# Interface replacements in a nanobody against a tetratricopeptide repeat protein

The target was a tetratricopeptide repeat protein from Gammaproteobacteria.

Target sequence: MSAPHLVVDKQAAEQGDSSAQNELGVRYADGEDVPQNDRIAAIWLRKAAEQGNPSAHLNLGGVYERGQGVPQDYKLAYVWYSIATANGTIFGKTSQDNVAKKLTPAELAAAQTLAAQYFEKYQPKQ

Starting nanobody (VHH), numbered sequentially rather than by an antibody scheme: QVQLQESGGGLVQAGGSLRLSCAASGSISSFEAAGWYRQAPGKQREFVAISRPETTRYAGSVKGRFTISRDNAKNTVYLQMNSLEPEDTAVYYCNVRMNFARYWGQGTQVTVSA

Predicted complex (target, then binder):
């Protein structure tokens, strides 16, 4: 069975288009015209997030919060939600606050330090 | 936690129509995706339709015959199924995704007789 637009979108994702990477990750997360697969979804979402895609920052936060395709990690969830919040996503702050409640004070302080580092590193590129 | 309750399944003759409903607890205006999947006897669960805030997509086998919609006031997702064919016979499942957590309904049987 062929899905020509899926082939083109996958090519764009492989060429580094962060919007295509985020969309491909979401497609695998939902099982839309591909077998549902959380591990593959997380891989593509991370690639998009590391290129500064704002939707992918929020999505990757959710992936770590739920442990879908990766081991659950509330500290990394906090980090990616913080970046999503700083870049103005609608759900970033609420999600950030919810996972912060699951961290010890030491874990939260470490996550805030890492979030500041990631915020500088993973902004959109020109 | 989101709870989903499906209804509207049943027995229908080929060429007929059914409307499936999926009532969600909590507000569906905040969900990232809402969709319908189906599983025929002896087959894997397959995608049918999905509604995202900016896009709506359908499996090729149902495009033009099925319509997904939602009513935010009733916290309900619908699947209108027209021109039903025997190969549409399956258990239909509602699914929503919120903050990457997925929630499934129990399923509703749709049987299409020749």
């Amino acid at each position: 069975m062929s899905a020509p637009h899926l082939v083109v979108d996958k090519q764009a994702a492989e060429q580094g288009d962060s919007s295509a990477q985020n969309e491909l990750g979401v497609r695998y997360a939902d099982g839309e015209d591909v077998p549902q697969n959380d591990r593959i979804a997380a891989i593509w979402l991370r690639k998009a997030a590391e290129q500064g895609n704002p939707s992918a920052h929020l999505n990757l936060g959710g992936v770590y919060e739920r442990g879908q395709g990766v081991p659950q990690d509330y500290k990394l969830a906090y980090v990616w939600y913080s970046i999503a919040t700083a870049n103005g996503t609608i759900f970033g702050k609420t999600s950030q606050d919810n996972v912060a409640k699951k961290l010890t004070p030491a874990e939260l302080a470490a996550a805030q330090t890492l979030a500041a580092q990631y915020f500088e590193k993973y902004q959109p590129k020109q | 936690q989101v709870q989903l309750q499906e209804s509207g399944g049943g027995l229908v003759q080929a060429g007929g129509s059914l409307r499936l409903s999926c009532a969600a607890s909590g507000s569906i205006s905040s969900f990232e995706a809402a969709g319908w999947y189906r599983q025929a006897p002896g087959k894997q669960r397959e995608f049918v339709a999905i509604s995202r805030p900016e896009t709506t997509r359908y499996a090729g086998s149902v495009k033009g015959r099925f319509t997904i919609s939602r009513d935010n006031a009733k916290n309900t997702v619908y699947l209108q199924m027209n021109s039903l064919e025997p190969e549409d016979t399956a258990v239909y499942y509602c699914n929503v995704r919120m903050n990457f957590a997925r929630y499934w309904g129990q399923g509703t049987q749709v049987t299409v007789s020749a």

All structures and outcomes described here were computed, so each judgement of a stronger or weaker interaction reflects a prediction and not a laboratory measurement.

## The CDR loops around target D30 and the neighbouring helices

Step 1 combined A33H in CDR1 with R97M in CDR3. Binder A33 had only grazed target D30, whereas R97 had rested against that aspartate and formed a salt bridge with it. The modelled interaction became much weaker, and the nanobody could no longer be placed reliably. Methionine cannot supply the lost charge, and histidine may have crowded the site, but this step did not separate the two effects. The starting sequence remained the working design.

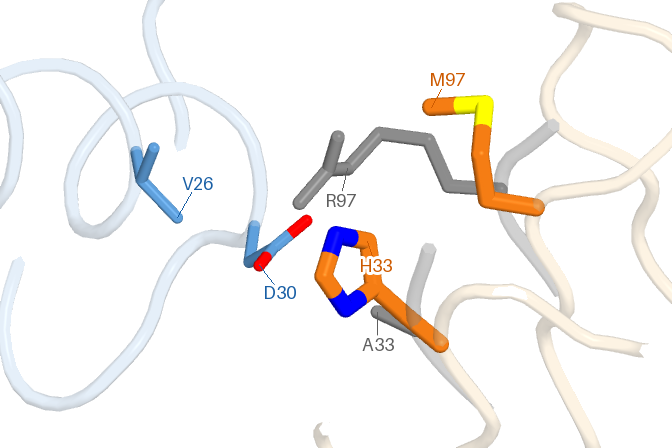
R97M and A33H overlaid on the earlier pose near target V26 and D30, with old side chains in gray, new ones in orange and target residues in blue. These views use one predicted model apiece and draw its polar contacts as dashes; only those that persist from model to model count as bonds in the text.

In step 2, N99E replaced a CDR3 asparagine that had lightly brushed target G62, E65, R66, Y81 and S95. The modelled interaction weakened, and the replacement was dropped. No dependable pose emerged, although repulsion between the new carboxylate and target E65 was a possible cause.

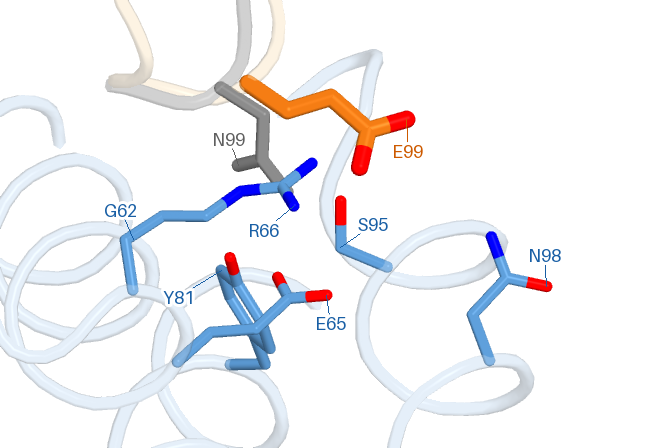
N99E superimposed on the earlier pose, among target residues including G62, E65, R66 and Y81.

Step 3 paired R57N in CDR2 with F100Y in CDR3. Binder R57 had formed a salt bridge with target E32 while lying near the like-charged target R27. Binder F100 had nestled against target A29, L45, N59, G62 and V63, its backbone hydrogen-bonded to target Q68. The result was a far weaker modelled interaction with an uncertain pose, and neither replacement was kept. Loss of the salt bridge, a hydroxyl in a largely nonpolar pocket, or both could have been responsible.

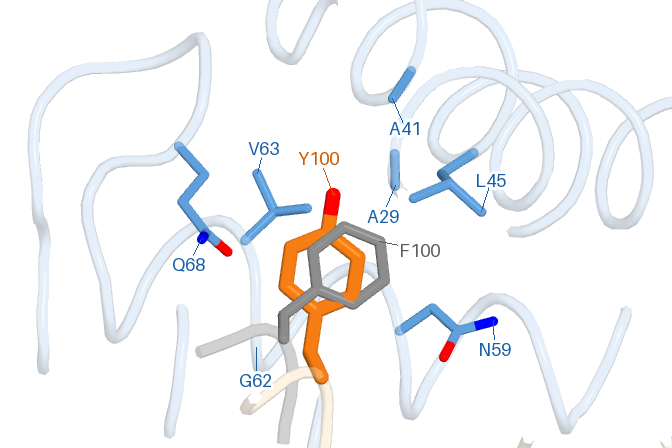
F100Y with surrounding target residues, including A29, L45, N59, V63 and Q68.

Step 4 made two CDR2 replacements, I50V and R57G. The isoleucine had leaned on target D30, and the arginine had paired with target E32. Together the changes greatly weakened the modelled interaction and were discarded. New contacts could not be assigned, but both side chains were smaller, which may have withdrawn packing and charge from this acidic stretch of the target.

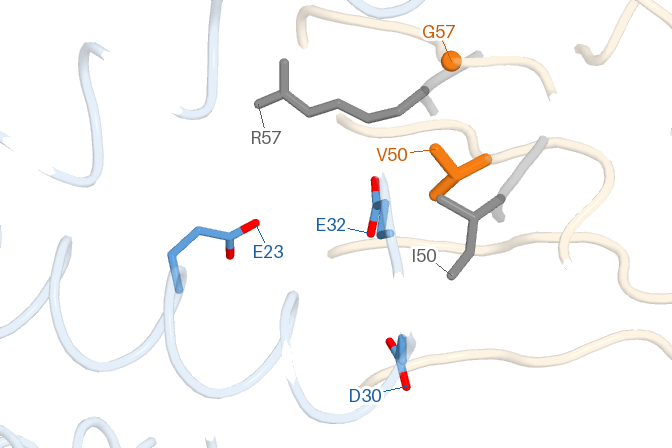
R57G and I50V beside target E23, D30 and E32.

In step 5, F100Q alone replaced the ring that had occupied the pocket around target L45 and V63. The modelled interaction grew weaker, so phenylalanine stayed. Although the glutamine's position was unresolved, the result suggested that a flexible, polar amide was a poor substitute for a broad hydrophobic surface.

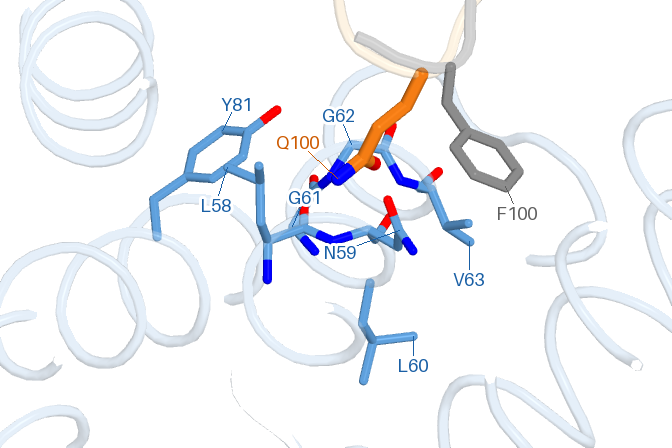
F100Q laid onto the earlier pose, near target residues including L58, N59, G62 and V63.

Step 6 joined N99Y, at the loose contact near target E65 and R66, to F100E at the pocket position. This pair also weakened the modelled interaction and was set aside, having given no trustworthy pose. A carboxylate is costly to bury among nonpolar groups, which would agree with the glutamine result, although the tyrosine's share was unknown.

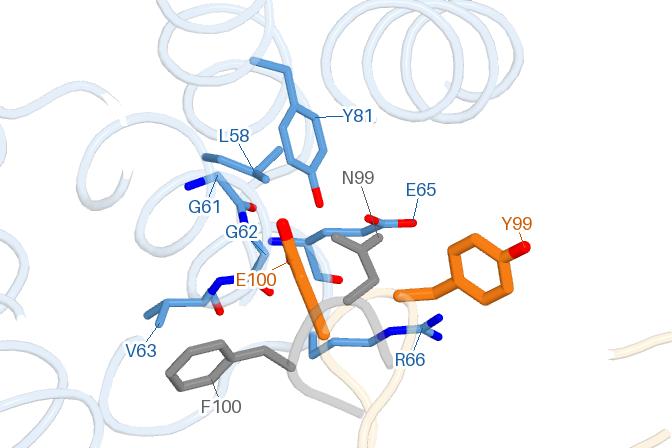
F100E and N99Y overlaid on the earlier pose, with target residues including G62, V63, E65 and R66.

Step 7 introduced R97K, at the salt bridge to target D30, and F100L, in the pocket lined by target A29, L45 and V63. The modelled interaction was much weaker, the pose was uncertain, and the working design stood. Positive charge and hydrophobicity had both been preserved, so reach or shape probably mattered at one or both positions.

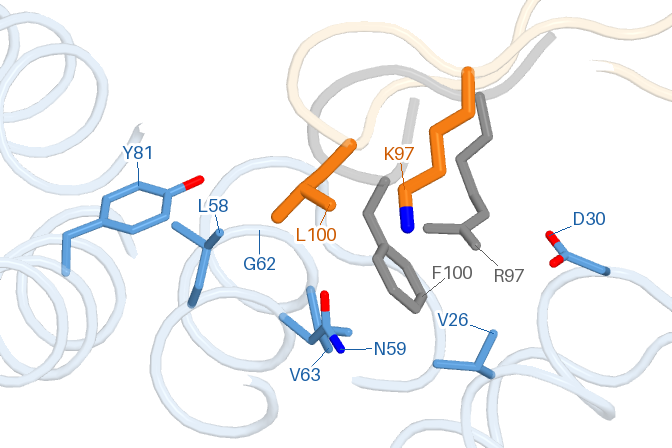
F100L and R97K placed on the earlier pose, near target residues including V26, D30, N59 and V63.

## The margins near target E23 and R66, and the acidic patch

Step 8 combined T55N in CDR2 with M98V in CDR3. Neither original residue had kept up a consistent contact with the target. The modelled interaction became stronger, and both replacements entered the working design. Binder N55 now just reached target E23, and V98 lightly touched target R66. Such faint contacts did not explain the gain, and neither replacement could be credited alone. An indirect effect on loop conformation was possible, since in this design binder R57 also contacted target H5 and formed a salt bridge with target E23, while the backbone of binder N99 hydrogen-bonded to target R66.

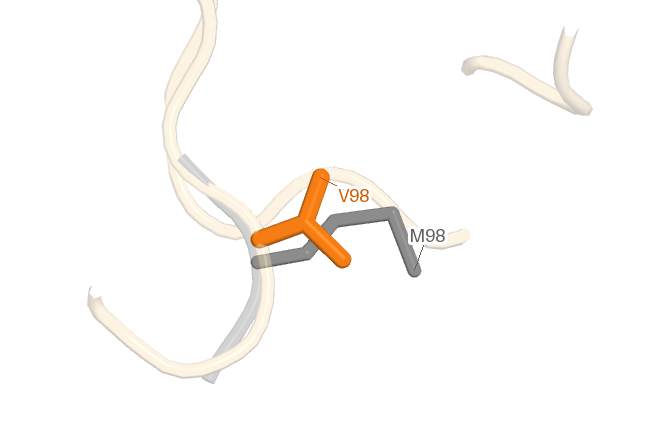
M98V, with no target residue close enough to be drawn.

In step 9, N55F replaced the new asparagine at its glancing contact with target E23. A sharp weakening of the modelled interaction followed, and N55 was retained. The ring's contacts could not be established, but a bulky hydrophobic group probably suited this charged margin less well than the small, polar threonine or asparagine.

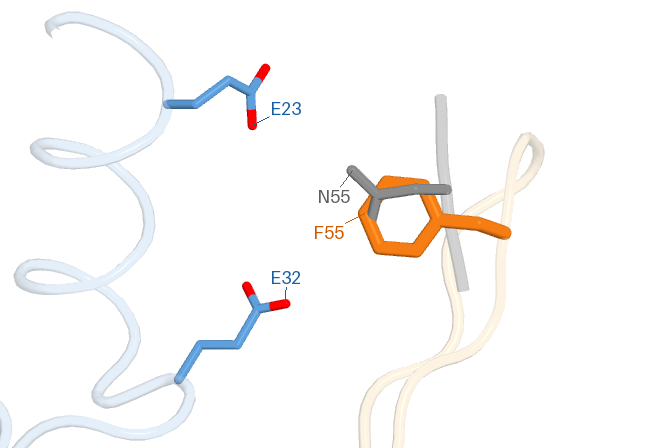
N55F near target E23 and E32.

Step 10 brought together I50L and R57Q. Binder I50 had lain against target D30, while R57 had touched target H5 and formed salt bridges with target E23 and E32. The modelled interaction weakened greatly, no reliable arrangement was found, and the pair was rejected. Every variant lacking R57 had fared similarly, which suggested that its charge was useful despite the nearby target R27. Each had carried a second replacement, however, so the arginine's role was not isolated.

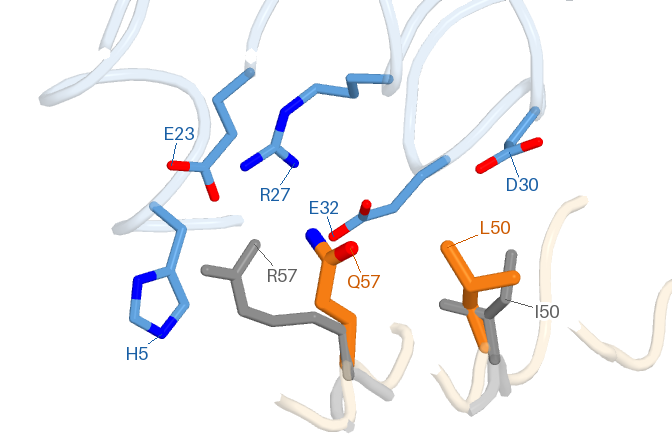
R57Q and I50L superimposed on the earlier pose, with target H5, E23, R27, D30 and E32.

Step 11 altered the residues on either side of binder F100 through N99Y and A101T. Both had engaged target R66, N99 by a backbone hydrogen bond and A101 by close packing. The variant gave a much weaker modelled interaction and was not carried forward. Its pose was unsettled, but either the large tyrosine or the β-branched threonine might have distorted the turn that presented F100 to its pocket.

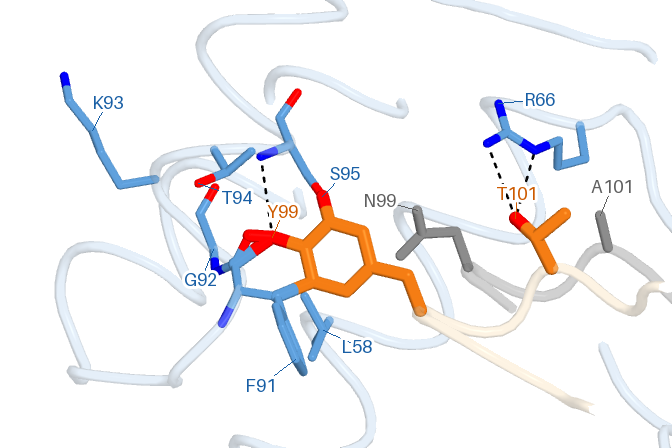
N99Y and A101T with target residues including L58, R66, F91 and S95.

Step 12 coupled A59T, at a marginal CDR2 contact with target D33, to R97M, at the salt bridge with target D30. Again the modelled interaction was far weaker, with no dependable pose, and the working design was unchanged. Removal of R97 was shared with steps 1 and 7, making it the likelier cause, although a contribution from the threonine could not be excluded.

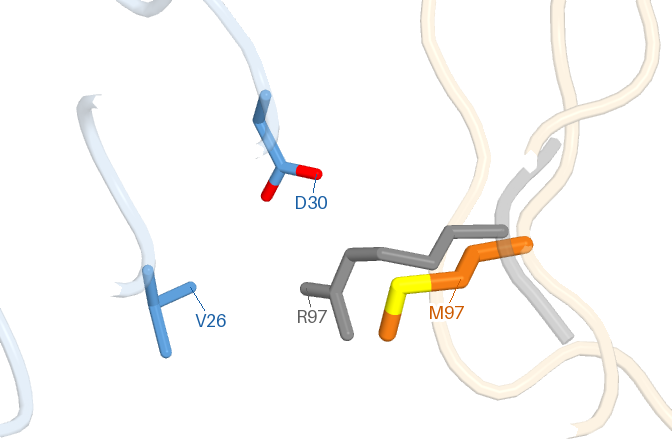
R97M laid onto the earlier pose beside target V26 and D30.

## The helical pocket and its charged surroundings

In step 13, F100W replaced the phenylalanine that had sat against target A29, L45, N59, G62 and V63. The modelled interaction became much stronger, and W100 joined N55 and V98 in the working design. Tryptophan contacted the same target residues and kept the backbone hydrogen bond to target Q68. Because the partners were unchanged, the gain probably came from the larger indole filling the pocket more completely. That reading also fitted the poorer results of variants carrying glutamine, glutamate or the smaller leucine. Tyrosine, which enlarged the side chain only by a polar hydroxyl, had not been tested apart from R57N.

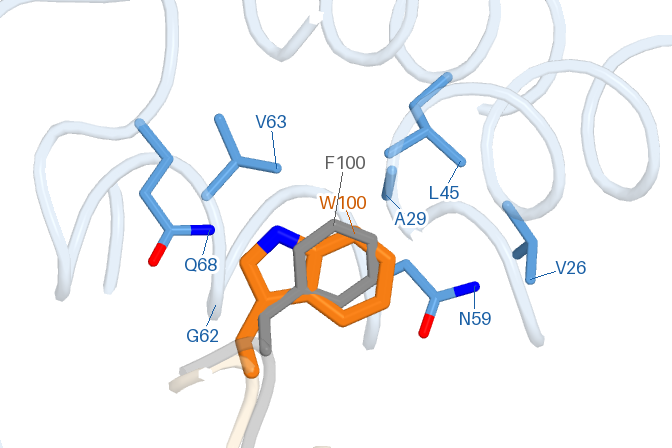
F100W amid target V26, A29, L45, N59, G62, V63 and Q68.

Step 14 applied A33H alone, where the binder's alanine had made only slight contact with target D30. The modelled interaction became far weaker, and alanine was kept. The histidine nevertheless lay against target D30 and hydrogen-bonded to it. Elsewhere, binder R52 lost its contact with target V26, and binder E54 came close to the like-charged target E23. The larger side chain thus seemed to have gained a local bond at the cost of disturbing the fit of CDR2.

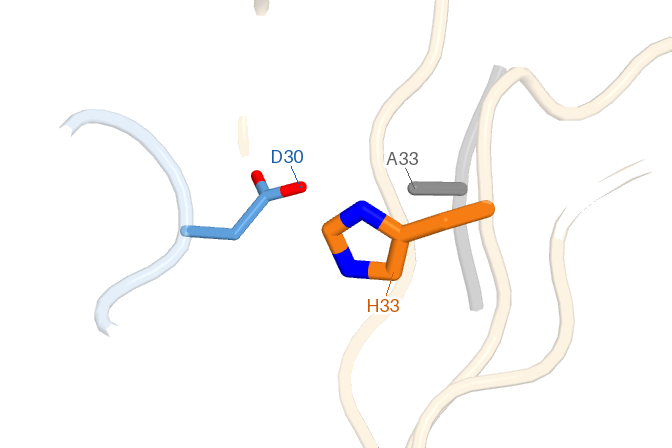
A33H next to target D30.

In step 15, R52F replaced the CDR2 arginine that had rested on target V26 and formed salt bridges with target D30 and E32. This greatly weakened the modelled interaction, and R52 stayed. The complex could not be modelled with confidence, but the likely cause was that a phenyl ring, however well it might cover a valine, could not pair with the carboxylates.

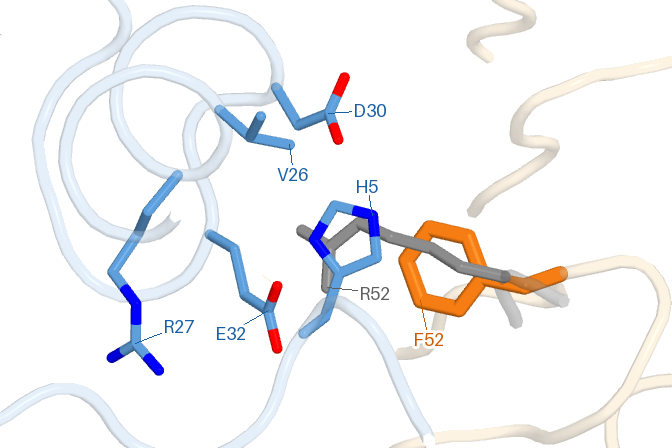
R52F with target H5, V26, R27, D30 and E32.

Step 16 combined A101E and R102N in CDR3. Binder A101 had sat against target R66, while R102 had formed a salt bridge with target D38 and a hydrogen bond to the backbone of target A29. The modelled interaction came out much weaker, and both replacements were dropped. Without a reliable pose, there was no evidence that the glutamate paired with target R66. It may have been too large for the site, and the asparagine lacked the charge and reach of arginine, so either could have contributed.

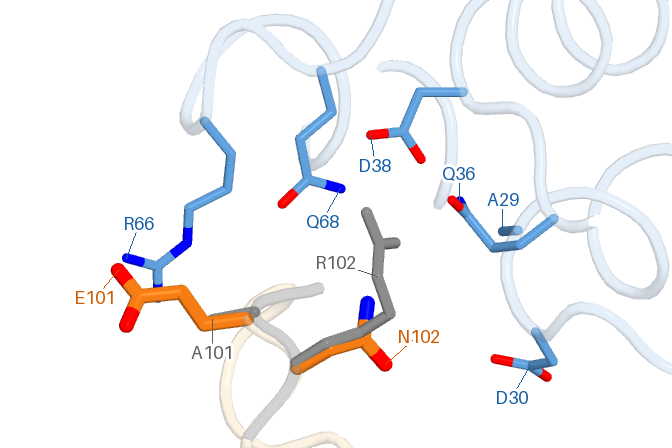
R102N and A101E overlaid on the earlier pose, near target residues including A29, D38 and R66.

## The interface as a whole

The best design was that of step 13, which carried T55N, M98V and F100W. Its interface was predicted with confidence, and its modelled interaction was much stronger than that of the starting nanobody.

Final sequence: QVQLQESGGGLVQAGGSLRLSCAASGSISSFEAAGWYRQAPGKQREFVAISRPENTRYAGSVKGRFTISRDNAKNTVYLQMNSLEPEDTAVYYCNVRVNWARYWGQGTQVTVSA

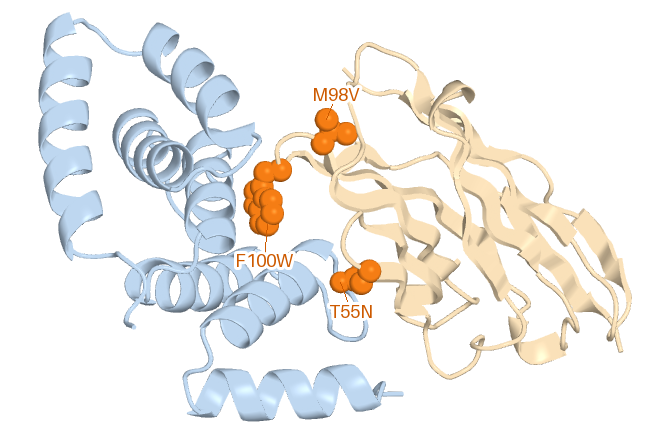
The whole final complex, with the target in pale blue, the binder in pale orange and the side chains that differ from the start as orange spheres.

The predictions favored a large aromatic side chain at binder position 100, with tryptophan the best of those tried, in the pocket formed by target A29, L45, N59, G62 and V63. They also favored keeping arginines opposite the target's acidic residues: binder R52 against target D30 and E32, R57 against E32, R97 against D30 and R102 against D38. The evidence was most direct for R52, the only one of these replaced alone. Around them, binder I50 rested on target D30, framework Y37 hydrogen-bonded to that residue's backbone, and framework F47 covered target E32 and D33.

At the margins, the predictions favored compact binder residues: alanine at 33 and 101, asparagine at 99, and N55 together with V98. They argued against a polar or acidic substitute for the ring at 100, an acid at 99, added bulk at 33 or 55, and removal of the interface arginines. Even a new hydrogen bond was disfavored when it came with a poorer fit elsewhere in the interface.